The target is the nuclease A inhibitor-like protein from Arcicella.

Target sequence: MLETSTDQNEVNTLKEQILPLIDDLRYPSESDEAVEYFEMEYTTAESISVQDFKLFNGIEPDKEVEAIAIEDFFEPLTRIEDWFGEEEKKYADNALKLQTLLTEKLTDIQVLKIGAVEIDVFLFGIYEENKWIGVKTILIET

Starting binder sequence: SPYLKKLGVTDEHLEMLVEIVVDKVFQGLLPFDFEEVLAQVGLSGFTDEEMEAIFEEVHLMYVPAKREMKRRRALNQ

Predicted complex (target, then binder):
């Protein structure tokens, strides 16, 4: 059995590790929206179909869906600009830590952009049997 | 839907199917076999394309039903 110590992150749940990294994180678009914790229970160890994802999350079946790479999701969050102060650098560092954490702890990661104009974006993967974890946000793109 | 009516799928079938799907989602019974759900209301013998069309209609009707159940749960908290 693994240790209960916090020095290996195995005592803290994945949720407890994610929340401090996204607390002040805003996804840039026409309106900077919060990045929120996301989880769902799904009974297979294989990739969830887009249809089942929509059903589980109450999303209309005819909403447009675009799959994007994990790197494309994180690029705007981890970008460092010359004018960044300490707060902006902290947010980018937390986003990089989040990307590393999710890549390390999850398998079969998917990023789905759903809809148009107000686009729901979900990044998620398999954490353990029947448990999918990730983050979600909203893009405003008129 | 004229197409679904040609398949023998009535409005009453659709209402029963939506109720079954709502119950399965709230019980955490996903994924489920839609062919088995169809059989519960006496429907069988569809091609994959036909089942997809039926499921899409059920899914469309399901979305507002799920939203109402979510609303009811929030009021009971």
């Amino acid at each position: 059995m693994l240790e209960t110590s916090t020095d290996q992150n195995e005592v803290n749940t994945l949720k407890e590790q994610i929340l401090p990294l996204i607390d002040d994180l805003r996804y840039p678009s026409e309106s900077d929206e919060a990045v929120e914790y996301f989880e769902m229970e799904y009974t297979t160890a294989e990739s969830i179909s887009v249809q089942d994802f929509k059903l589980f999350n109450g999303i209309e079946p005819d909403k447009e869906v675009e799959a994007i790479a994990i790197e494309d999701f994180f690029e705007p969050l981890t970008r460092i600009e010359d004018w960044f102060g300490e707060e902006e650098k902290k947010y980018a560092d937390n986003a990089l830590k989040l990307q590393t954490l999710l890549t390390e702890k999850l398998t079969d990661i998917q990023v789905l952009k759903i809809g148009a104009v107000e686009i729901d974006v979900f990044l998620f993967g398999i954490y353990e049997e029947n448990k999918w974890i990730g983050v979600k946000t909203i893009l405003i793109e008129t | 839907s004229p197409y679904l009516k040609k398949l023998g799928v009535t409005d009453e079938h659709l209402e029963m199917l939506v109720e079954i799907v709502v119950d399965k989602v709230f019980q955490g019974l996903l994924p489920f076999d839609f062919e088995e759900v169809l059989a519960q209301v006496g429907l069988s013998g569809f091609t994959d394309e036909e089942m997809e069309a039926i499921f899409e209609e059920v899914h469309l009707m399901y979305v507002p039903a799920k939203r109402e159940m979510k609303r009811r749960r929030a009021l009971n908290q």

All structures and effects described here come from computer predictions of the complex, assessed at the interface, and none has been measured.

Trial 1 is L30W, in a binder loop where the leucine rests against target Y42 and F56 and has a backbone hydrogen bond to T43. The variant is predicted to bind far more weakly, so L30 stays. No reliable bound arrangement emerges, possibly because tryptophan is too bulky for the space by those aromatic rings.

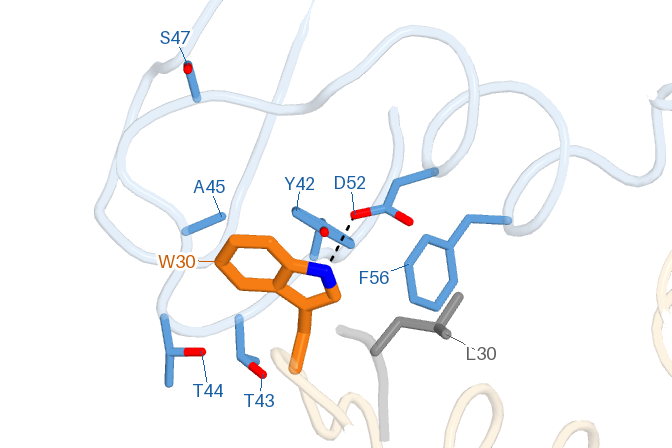
L30W near target Y42, T43, D52 and F56, with the old side chain in gray, the new one in orange and target residues in blue. These views use one predicted model apiece and draw its polar contacts as dashes; the text counts only contacts that most of the models share.

Trial 2 is K66N, in the binder's fourth helix, where lysine only grazes target L55, F56 and G58. The modelled interaction gets much stronger, and this variant becomes the parent sequence. N66 hydrogen bonds to the backbone of L55 and F56 and sits against G58. Its short amide probably meets these main-chain groups more readily than a long, flexible lysine can.

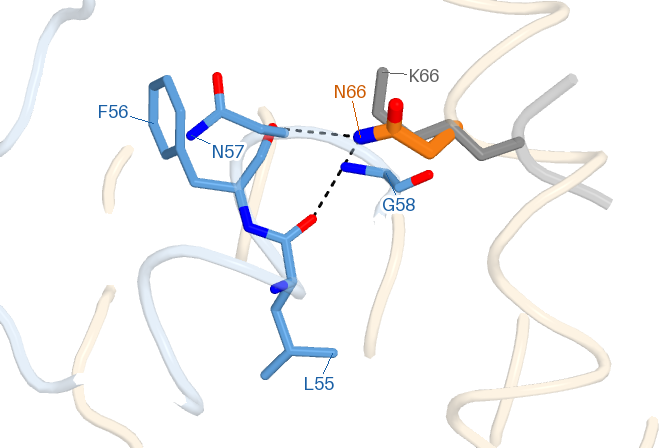
K66N beside target L55, F56, N57 and G58.

Trial 3, Q77M, changes the binder's C-terminal residue, which has no consistent target contact in the parent sequence. Predicted binding is about the same, and Q77 is kept. Methionine finds no steady partner either, which likely explains the lack of effect.

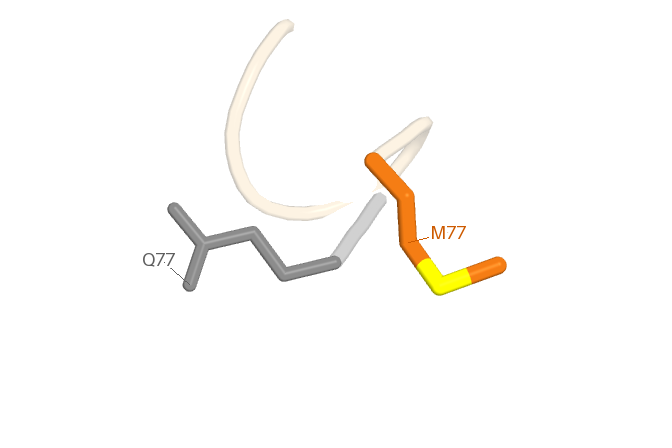
Q77M, with the old binder overlaid on the new pose and no target residue close enough to draw.

In trial 4, P31G replaces a binder loop proline that lightly brushes target Y42, T44 and D52. The substitution is predicted to diminish binding and is dropped. Glycine keeps only a faint contact with D52, although binder V21 and V25 now reach target L55. Proline restricts the backbone while glycine frees it, so the cost may come from loosening the loop that carries L30.

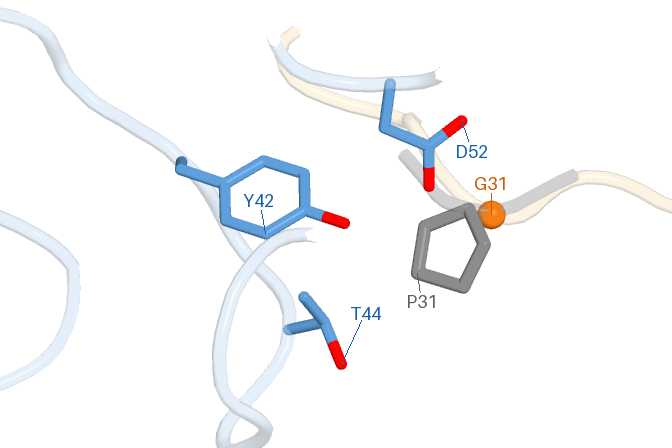
P31G with target Y42, T44 and D52.

Trial 5 is N66Y, replacing the asparagine that bonds to the backbone of target L55 and F56 and touches G58. The modelled interaction is essentially unchanged, so N66 remains. Tyrosine keeps the bond to F56 and lies against F56, N57 and G58, while binder P31 gains contact with target Y42. The added packing may offset the lost bond to L55.

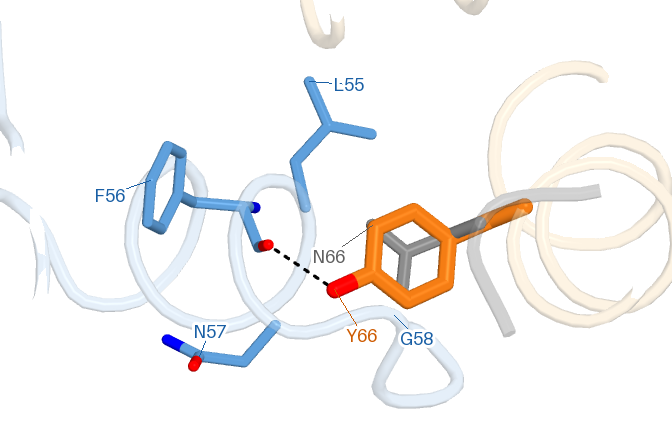
N66Y alongside target L55, F56, N57 and G58.

Trial 6, E56Q, removes the charge from a fourth-helix residue that leans on target P61. Predicted binding holds about level, and the parent sequence stands. Glutamine makes the same contact, suggesting that the side chain's shape matters more here than its charge.

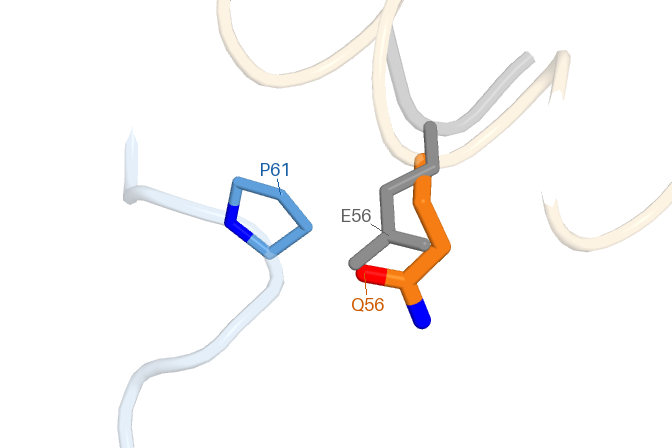
E56Q next to target P61.

Trial 7 is V63H, further along that helix, where valine nestles against target G58 and E60. This variant is predicted to bind much more weakly and is set aside. It cannot be placed on the target with confidence. Because G58 has no side chain, the helix can probably approach closely here, leaving little room for a ring.

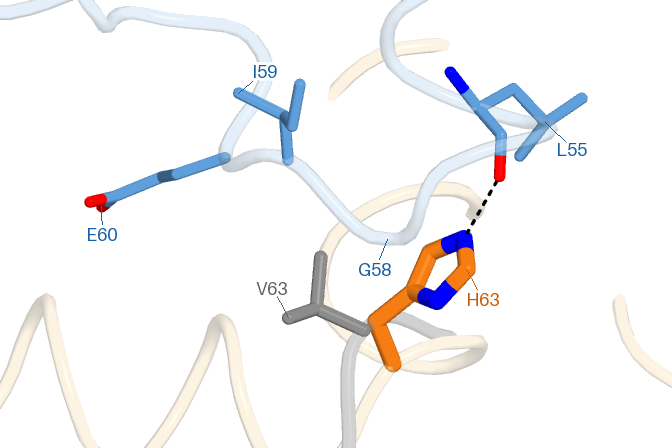
V63H with target L55, G58, I59 and E60.

Trial 8, Y62R, changes the neighbouring binder tyrosine, which touches target L55 and hydrogen bonds to its backbone. The modelled interaction gets far weaker, so Y62 stays. There is no dependable complex to inspect, but a long, charged side chain may be poorly suited to the space beside hydrophobic L55.

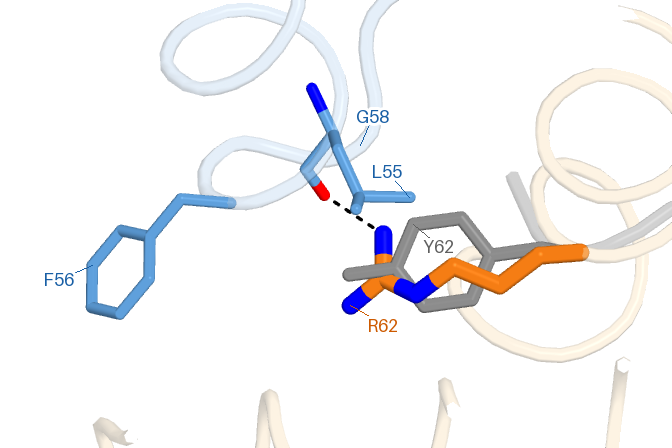
Y62R near target L55, F56 and G58.

Trial 9 is V63T, at the valine that contacts target G58 and E60. It is predicted to bind more weakly, and valine is retained. Threonine touches the same residues and has nearly the same shape, with a hydroxyl in place of a methyl. The likely cost is partly burying that polar group without a hydrogen-bond partner on the target.

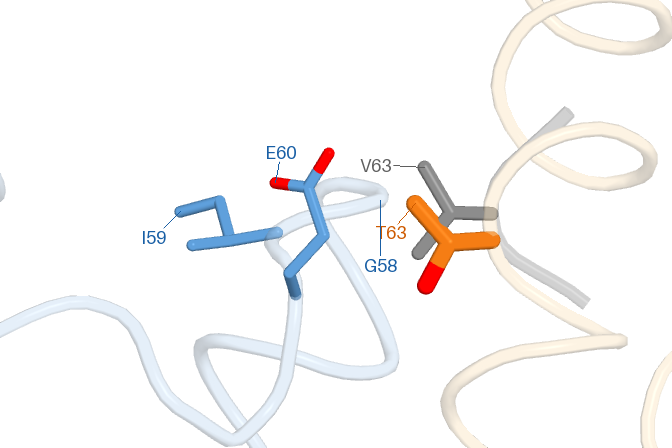
V63T beside target G58, I59 and E60.

Trial 10, V63Y, puts an aromatic side chain where valine meets target G58 and E60. Predicted binding falls sharply, leaving the parent sequence in place. The binder's position becomes uncertain, as it did with histidine, which fits the idea of limited room.

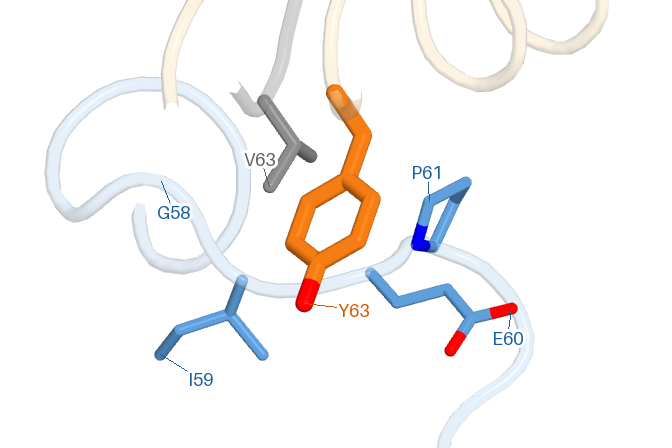
V63Y with target G58, I59, E60 and P61.

In trial 11, L60M alters a fourth-helix leucine lying against target P61. The substitution makes little difference to predicted binding and is not carried forward. Methionine keeps P61 and also reaches target E60, so either hydrophobic side chain seems adequate, with no evident benefit from the extra reach.

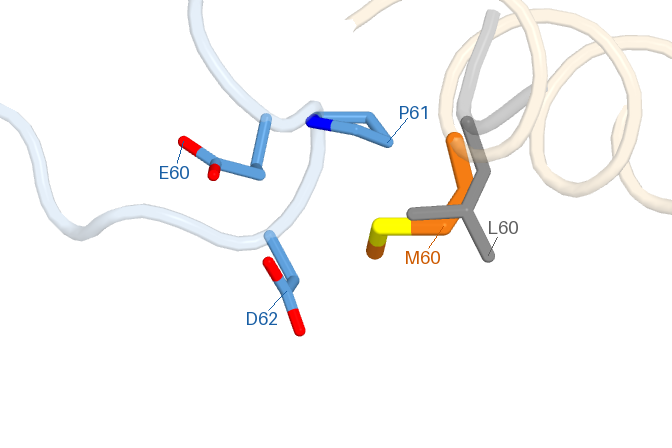
L60M near target E60, P61 and D62.

Trial 12 is V63K, introducing a positive charge at the valine next to target G58 and E60. The modelled interaction weakens greatly, and V63 stays. No trustworthy pose results. Lysine could in principle pair with E60, but its length and charge probably fit badly in a close contact that suits valine.

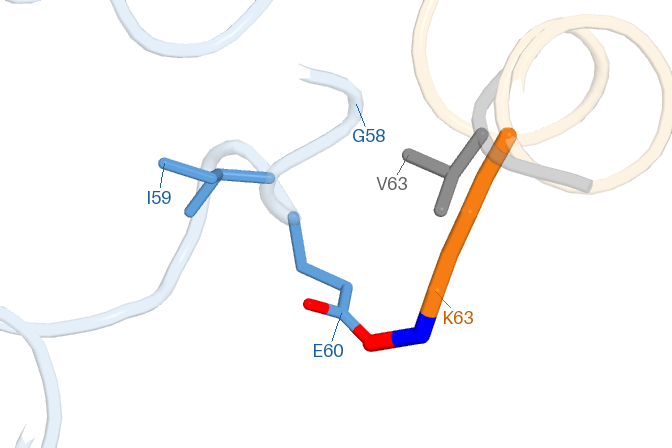
V63K alongside target G58, I59 and E60.

Trial 13, V63W, swaps the same valine, seated on target G58 and E60, for the largest side chain. It is predicted to diminish binding severely and is discarded. Again the complex is too uncertain to read contacts from, and crowding is the likely cause.

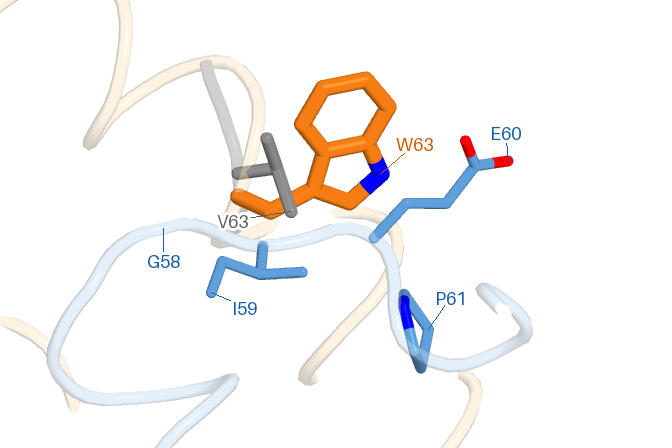
V63W beside target G58, I59, E60 and P61.

Trial 14 is Y62S, shortening the residue that rests on target L55 and bonds to its backbone. The variant is predicted to bind more tightly and becomes the parent sequence, now carrying Y62S/K66N. Serine hardly reaches L55, but binder V21 and V25, in the second helix, now press against it. Binder L30 also gains a backbone hydrogen bond to target Y42, while N66 loses its packing against target G58.

Removing the ring may let the second helix and loop settle closer, which the large arginine tried here would not allow. The valine contacts alone are no guarantee, since they also appeared with P31G.

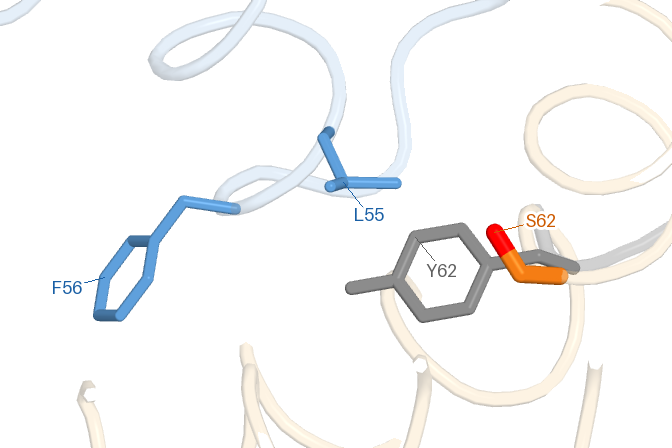
Y62S next to target L55 and F56.

Trial 15, Q27R, changes a second-helix glutamine in marginal contact with target T43. The modelled interaction stays much as it was, so Q27 is kept. Arginine also only skims T43, suggesting that this position is too peripheral to contribute much.

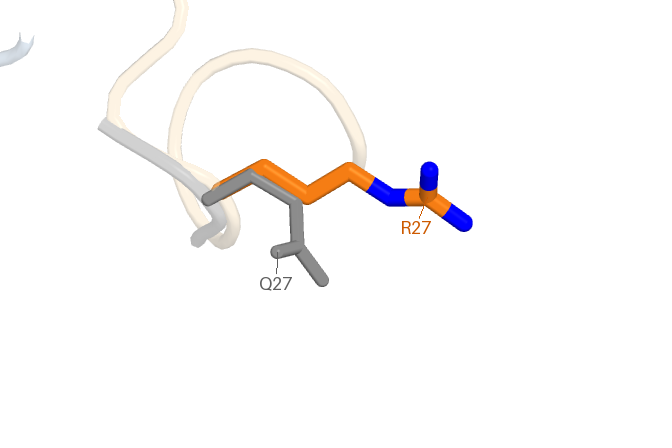
Q27R, with no target residue near enough to be drawn.

Trial 16 is R67N, at a fourth-helix arginine that hydrogen bonds to the backbone of target G58 and forms a salt bridge with E60. Predicted binding is roughly unchanged, and R67 remains. Asparagine makes only glancing contact with target N57 and G58, and binder L30 loses its bond to Y42. However, binder K70 and R73 gain hydrogen bonds to the backbone of target N57 and F56, respectively, which may compensate.

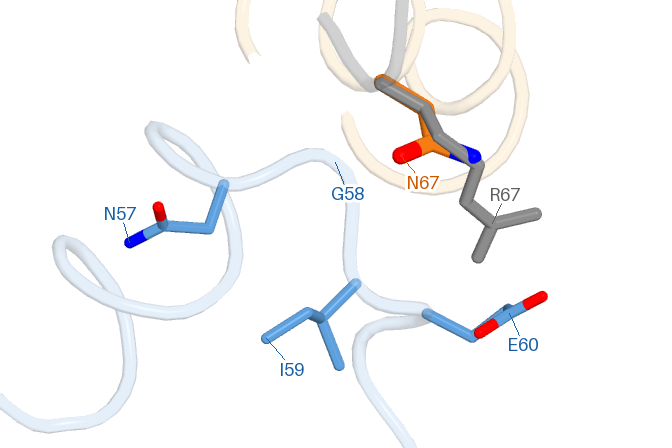
R67N with target N57, G58, I59 and E60.

The best design overall is Y62S/K66N, which is predicted to bind far more tightly than the starting binder and has a confidently modelled interface.

Final binder sequence: SPYLKKLGVTDEHLEMLVEIVVDKVFQGLLPFDFEEVLAQVGLSGFTDEEMEAIFEEVHLMSVPANREMKRRRALNQ

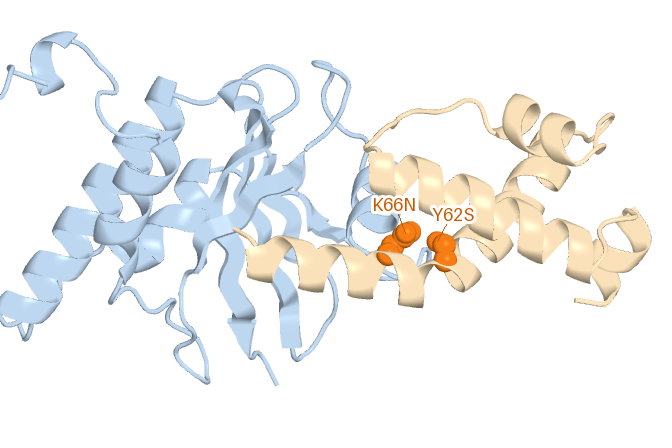
The whole final complex, with the target in pale blue, the binder in pale orange and the Y62S/K66N side chains as orange spheres.

Against this target, the predictions favor a binder that covers the hydrophobic patch of Y42, L55 and F56 and hydrogen bonds to the backbone from L55 to I59, where a target helix runs into a loop. Binder V21, V25, L30, F32 and F55 supply that cover, and binder H59 touches target K54, L55 and P61 while bonding to the backbone of I59. Of these, only L30 was varied, so the roles of the others rest on modelled contacts alone.

On the binder, the favored choices are leucine at 30, proline at 31, a small residue such as serine at 62, and compact, nonpolar valine at 63. Position 66 does best with a side chain that hydrogen bonds to the target backbone, with asparagine and tyrosine about equal. Positions 27, 56, 60, 67 and 77 each tolerate the one substitution tried. The predictions argue against tryptophan at 30, glycine at 31, arginine at 62, and larger or more polar side chains at 63.